The target was a carboxymuconolactone decarboxylase-like domain-containing protein from Actinomycetes. Its site, bound in the model by a nanobody (VHH), was a mostly helical surface with a short loop, mixing hydrophobic and charged side chains.

Target sequence: MGDAHVEGAQARQTPFTARFQDFISRYAWGEIWTDPTLSRRERSMITLTALVAHGHHDELALHVRAARRNGLTPREIGAVLLQIAVYCGVPAANSAFAVAQRVLGEEPEESEESEESEESDGETDG

Starting nanobody: QVQLVESGGGLVQAGGSLRLSCAASGFTGRIINMYWYRQAPGKEREWVAAISIYGDITRYADSVKGRFTISRDNAKNTVYLQMNSLKPEDTAVYYCNVDALISYLTPDSYWGQGTQVTVSA

Predicted complex (target, then binder):
Amino acid sequence: MGDAHVEGAQARQTPFTARFQDFISRYAWGEIWTDPTLSRRERSMITLTALVAHGHHDELALHVRAARRNGLTPREIGAVLLQIAVYCGVPAANSAFAVAQRVLGEEPEESEESEESEESDGETDG
Amino acid sequence: QVQLVESGGGLVQAGGSLRLSCAASGFTGRIINMYWYRQAPGKEREWVAAISIYGDITRYADSVKGRFTISRDNAKNTVYLQMNSLKPEDTAVYYCNVDALISYLTPDSYWGQGTQVTVSA
């Protein structure tokens, strides 16, 4: 409900942020996420870890959703968060589990007519 | 609302060429990276090529370097794959994949339905 709306608003460039957004698009996304040395799912696990460690819960919520689209199952996301508890402490992991549980609970049930599969296209915003 | 529509697949003889297109529509955030993947029967889906938002970074799997060229037209939100010197081993369903921003700093990944490419000996 708010995710698609927030996504659209936050993704738009403004004059103030334009140079920063272009820098990120070229160097963070262009250089890192296109590099096949690590798979996209592996990069999601690393990103989730960093966001939990630094307490970036709003971005964590978005990256839990992105991790699902990059092929991580809810079980695998939970395994990542559990490992984080060892290195970042139980309170940080507890907060991360709460964020992830909320996000995963918001996923639509997709089995009305199709088997379980990655959603086609365009549905990110459900 | 969000759509990725691949086209340009078909049957071609070895040594021939095809050009795949994937048009993206309905995205509210910027489309940044665009990719092609393929999946041959009985094989896992494999990455083929990638292109960054302004096209300044292109990357290719070793198996297609020198034969395939990825390009994009940002005015049309379309990515292309020019496939030259095709071999029977290039036979696969080819999938379009894009990263699009869902927040200022966070992309999400979206997949098309795929288009069949068949290269006969």

The structures were computed, so every effect on binding below is a prediction rather than a measurement. Numbering runs sequentially along each chain and follows no antibody scheme. Each mutant was made from, and compared with, the running best, initially the starting nanobody.

## Mutant 1: S109T

S109T in CDR3 left predicted binding about the same. Serine and threonine both only grazed target Arg40 and Arg69, so the extra methyl group apparently added little, although the pose shifted.

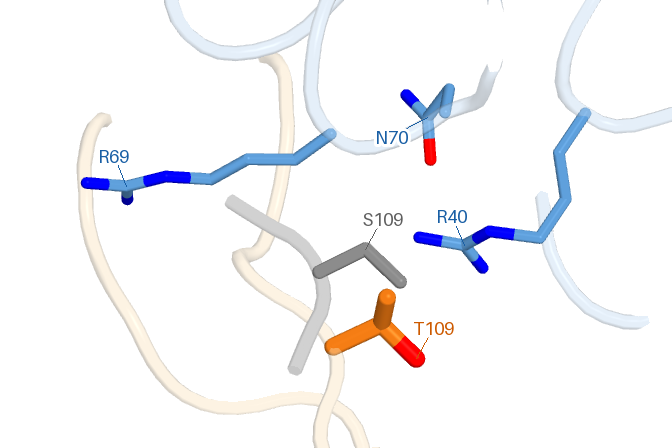
S109T near target Arg40, Arg69 and Asn70, with the old side chain gray, the new one orange and target residues blue. Here and below, any dashes link polar atoms that lie close in one sampled model; the text counts only contacts that most of the models share.

## Mutant 2: R30N

R30N in CDR1 came out roughly level in the prediction. Arginine had rested against target Gln13, which the shorter asparagine hardly reached, and binder Tyr104 lost its packing against target Phe20. Neither contact seemed essential.

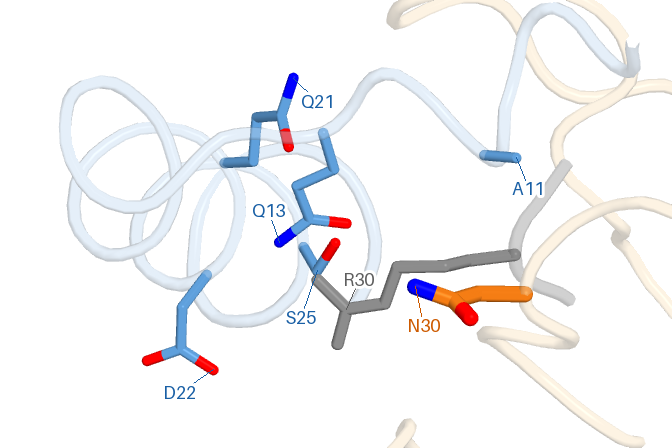
R30N with target Gln13, Gln21 and Ser25.

## Mutant 3: N33Y

With N33Y in CDR1, predicted binding was far weaker. Asparagine had hydrogen-bonded to the backbone of target Trp29 and lain against Thr34. The mutant could not be placed reliably; a bulky ring may not fit where a small amide reached the backbone.

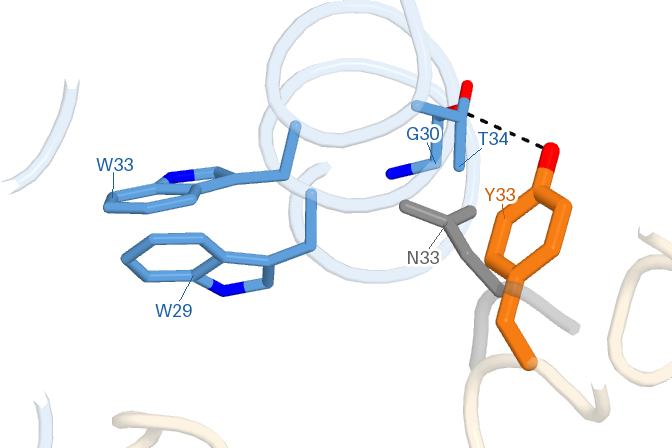
N33Y beside target Trp29, Trp33 and Thr34.

## Mutant 4: R30Y, R59V, I102L

Together, R30Y, R59V and I102L, one in each CDR, were expected to reduce affinity. Binder Arg59 had formed a salt bridge with target Glu31 and hydrogen bonds to its backbone and to Thr34, while binder Arg30 and Ile102 touched target Gln13 and Leu62, respectively. Valine cannot supply those polar contacts, but with no dependable pose and three substitutions, the cause stayed open.

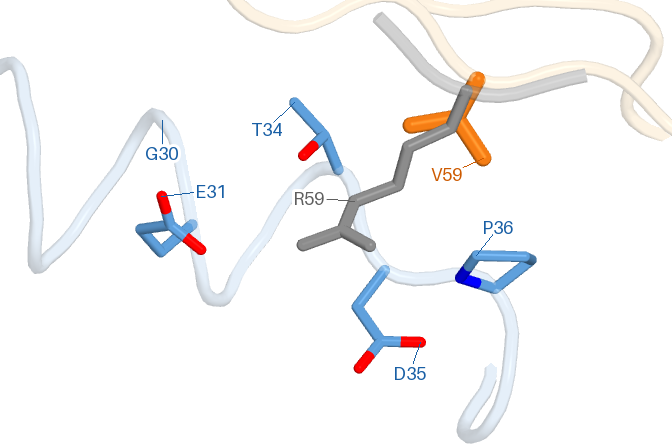
R59V with target Glu31, Thr34 and Asp35.

## Mutant 5: R59L

R59L alone came out far behind in the prediction. No trustworthy pose emerged, but leucine has neither charge nor side-chain donors, so losing the bonds to target Glu31 and Thr34 was the likely cost.

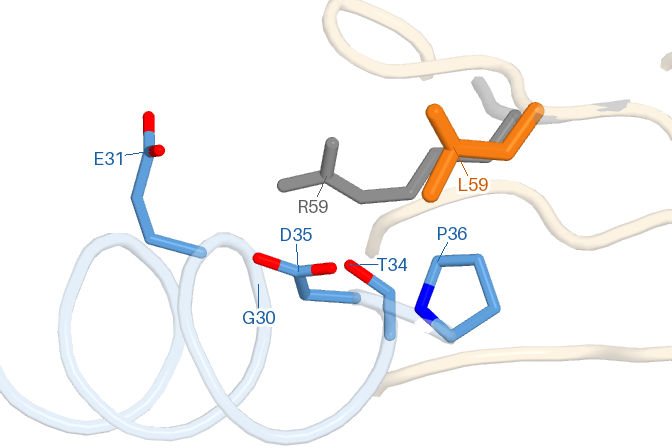
R59L near target Glu31, Thr34 and Asp35.

## Mutant 6: D99P

D99P in CDR3 was expected to reduce affinity sharply. Aspartate had formed a salt bridge with target Arg40, and the mutant's placement was uncertain. Proline removes the charge and also restricts the backbone, so either could have mattered.

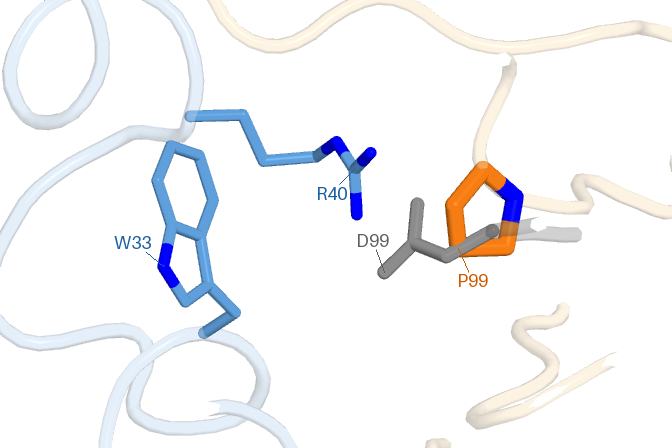
D99P laid onto the earlier pose, beside target Trp33 and Arg40.

## Mutant 7: R59D

Predicted binding was much weaker with R59D in CDR2. The model found no reliable pose. Aspartate presumably gave up arginine's bonds while bringing negative charge toward target Glu31 and Asp35.

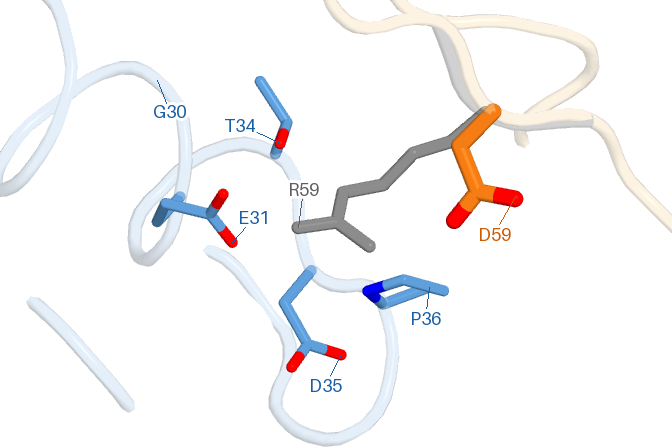
R59D laid onto the earlier pose, near target Glu31, Thr34 and Asp35.

## Mutant 8: N33K, S52Q, Y104D

The combination of N33K, S52Q and Y104D fell behind in the prediction. In a different pose, binder Lys33 hydrogen-bonded to target Thr34 instead of the Trp29 backbone, and Gln52 in CDR2 bonded to target Glu31 and the Arg26 backbone. Asp104 in CDR3 lost tyrosine's packing against target Thr17, Phe20 and Gln21. The new polar contacts apparently did not repay the losses, though no single substitution could be blamed.

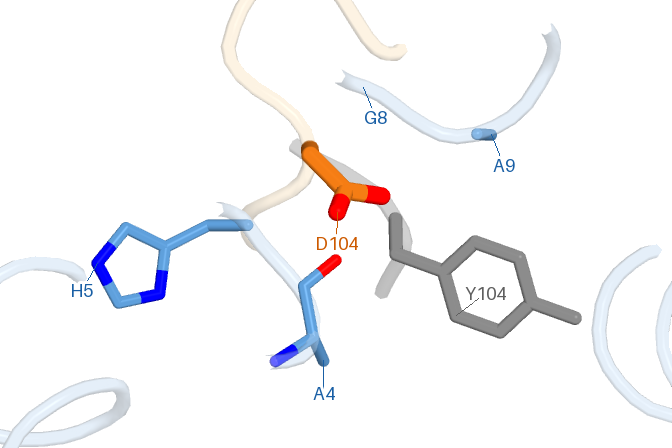
Y104D near target Gly8 and Ala9, with the old binder laid onto the new pose.

## Mutant 9: T28E, D108N, S109L

T28E, D108N and S109L made little difference to expected affinity. Position 28 in CDR1 had no lasting contact either way. In CDR3, Asn108 traded a salt bridge with target Arg69 for a hydrogen bond, and Leu109 leaned on target Arg40 as binder Tyr35 lost that packing. New hydrogen bonds from the CDR3 backbone to target Trp29 and His63 may have balanced the losses.

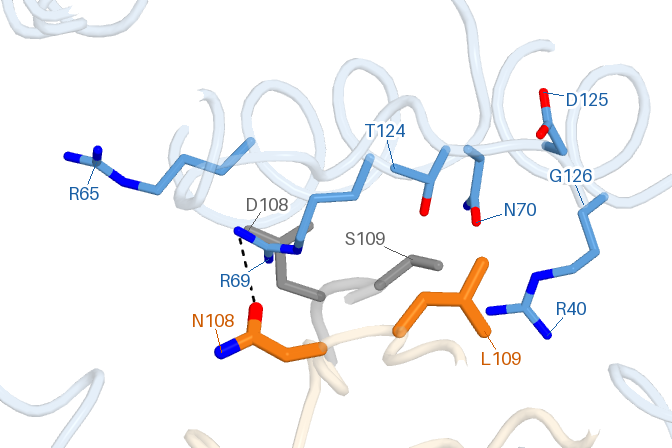
S109L and D108N with target Arg40, Arg65 and Arg69.

## Mutant 10: I102V

I102V in CDR3 kept predicted binding essentially unchanged. The smaller valine lost the packing against target Leu62 and merely brushed Val6 and Gln10, suggesting that this packing contributed little.

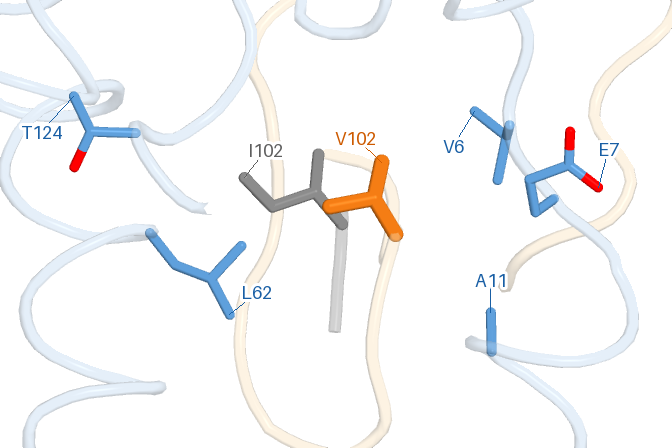
I102V with target Val6 and Leu62.

## Mutant 11: R59S

R59S weakened predicted binding. Its pose was too uncertain to interpret, but serine, although polar, is uncharged and was probably too short to span target Glu31 and Thr34 as arginine had.

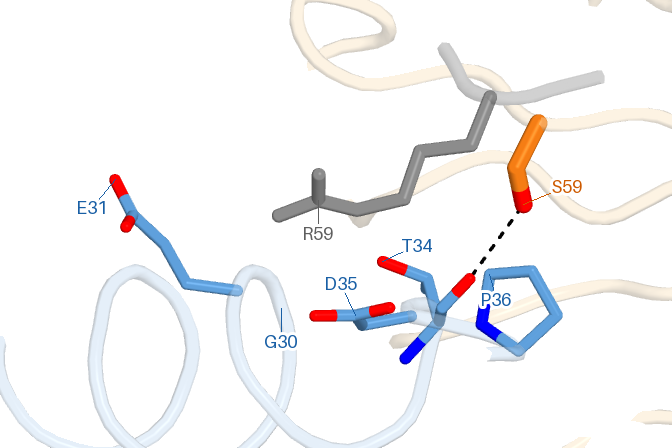
R59S beside target Glu31, Thr34 and Asp35.

## Mutant 12: I53L

I53L in CDR2 roughly tied with the running best in the prediction. Packing against target Ser25 faded to a glancing touch, so that contact appeared dispensable.

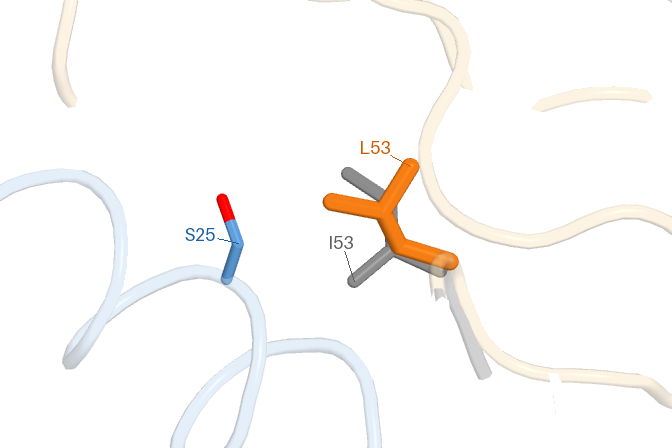
I53L beside target Ser25.

## Mutant 13: D99N

D99N was expected to leave affinity about where it was. The salt bridge to target Arg40 disappeared, as did binder Tyr35's hydrogen bond to it, but binder Tyr37 and Asn97 bonded to that arginine instead. Neighbors could apparently compensate, which suggested that proline's earlier penalty involved more than lost charge.

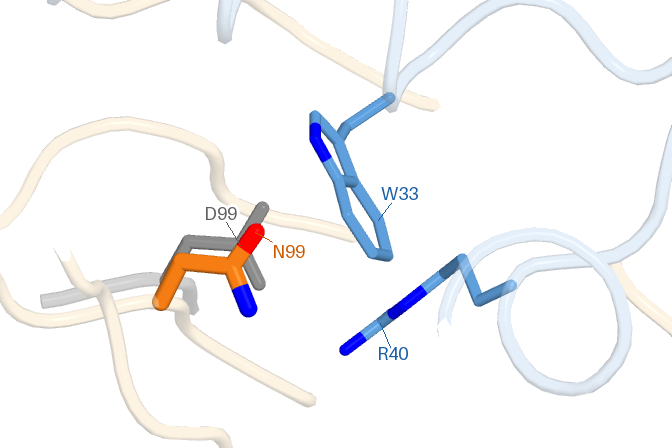
D99N near target Trp33 and Arg40.

## Mutant 14: R59N, L101V, T106H

With R59N, L101V and T106H, predicted binding was weaker. In a shifted pose, binder Asn59 hydrogen-bonded to target Thr34 but no longer engaged Glu31. In CDR3, His106 lay against target His63 without threonine's hydrogen bonds to Glu59 and His63, Val101 stayed marginal, and Ile102 came off target Leu62. Any of these losses could have contributed, and the starting nanobody remained the running best.

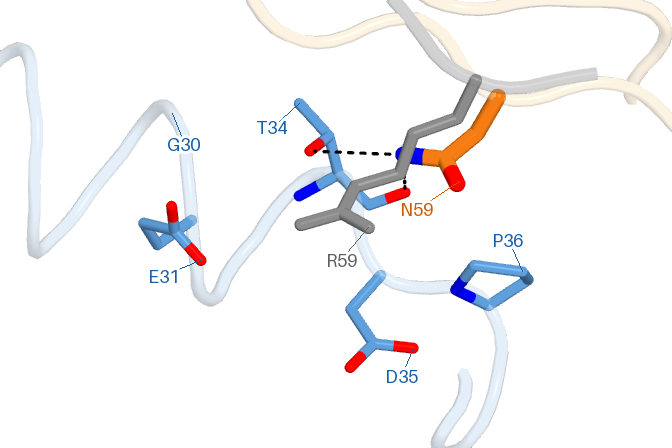
R59N with target Glu31, Thr34 and Pro36.

## Mutant 15: G29L, I57V, P107A

G29L, I57V and P107A came out ahead in the prediction, and all were carried forward. Leu29 in CDR1 gained hydrophobic contact with target Val6, where glycine had only skimmed Ala11. The smaller Val57 in CDR2 still met target Gly30 and Glu31, and Ala107 in CDR3 still met target Trp29.

The pose shifted, so that binder Ile32 replaced Ile53 against target Ser25, and binder Tyr104 hydrogen-bonded to target Gln21 and, through its own backbone, Trp29. The benefit may have come from this resettling or the added packing; no substitution was tested alone.

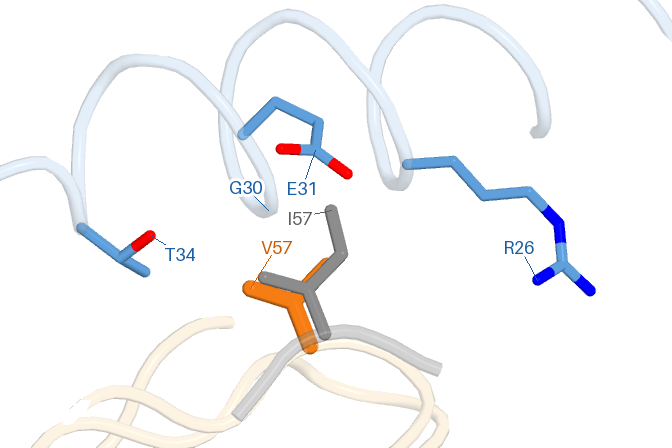
I57V beside target Gly30 and Glu31.

## Mutant 16: N33Q, S103M, T106Y

N33Q, S103M and T106Y were expected to reduce affinity greatly. The replaced residues had all made hydrogen bonds to the target: Asn33 to the Trp29 backbone, Ser103 to Glu59, and Thr106 to Glu59 and His63. Larger side chains plausibly disrupted these close contacts, but no credible pose was available to show how.

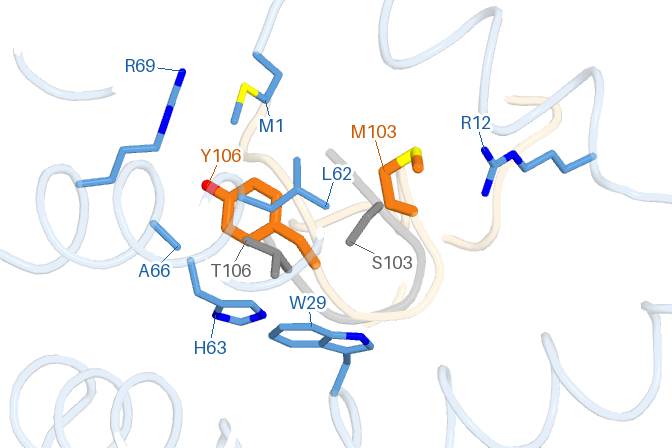
T106Y and S103M near target Trp29, Leu62 and His63.

## Mutant 17: Y104L

With Y104L in CDR3, predicted binding was stronger, and the substitution was kept. Tyrosine had contacted target Gln21 and Ile24; leucine sat against Phe20 and Gln21 and retained the backbone hydrogen bond to Trp29. A compact hydrophobe may suit the Phe20 ring better. The contacts explained the gain only partly, since hydrogen bonds from binder Tyr104 to target Gln21 and from binder Tyr35 to target Arg40 were lost.

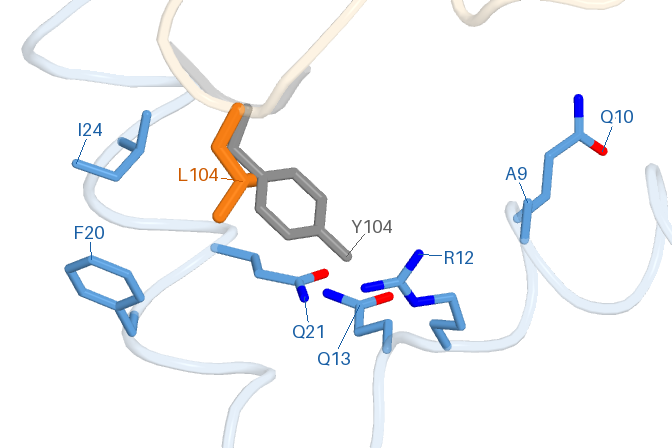
Y104L with target Phe20, Gln21 and Ile24.

## The final design

The overall best carried G29L, I57V, Y104L and P107A. Its predicted binding was far stronger than the starting nanobody's, and its interface was modeled with confidence.

Final sequence: QVQLVESGGGLVQAGGSLRLSCAASGFTLRIINMYWYRQAPGKEREWVAAISIYGDVTRYADSVKGRFTISRDNAKNTVYLQMNSLKPEDTAVYYCNVDALISLLTADSYWGQGTQVTVSA

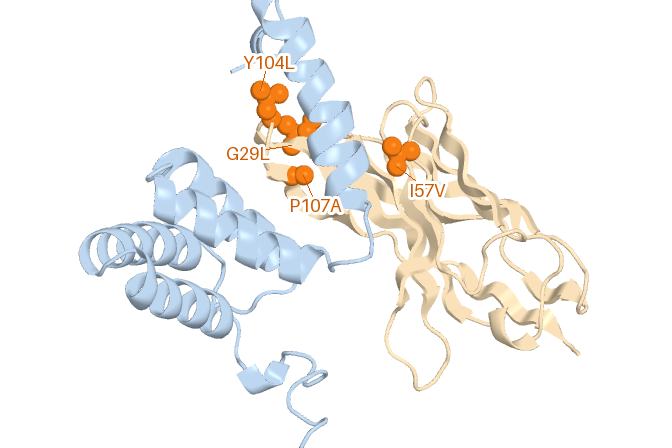
The final complex, with the target pale blue, the binder pale orange and side chains that differ from the start as orange spheres.

## What this target wants

The predictions most clearly favored a long, positive side chain at binder position 59, where arginine engaged target Glu31 and Thr34. They also favored a small amide at binder position 33, against the target Trp29 backbone. Short hydroxyl side chains at binder positions 103 and 106 appeared to suit target Glu59, though that evidence came from combined substitutions.

For packing, they favored leucine at binder position 104 against target Phe20, along with binder Leu29, Val57 and Ala107 as a set. Binder Asp99 paired with target Arg40, and binder Asp108 with target Arg65 and Arg69, although mutants with asparagine at either position held level. Binder positions 30, 53, 102 and 109 tolerated the single substitutions tried. On these predictions, the things to avoid were replacing binder Arg59, enlarging the small hydrogen-bonding residues, and putting proline at position 99.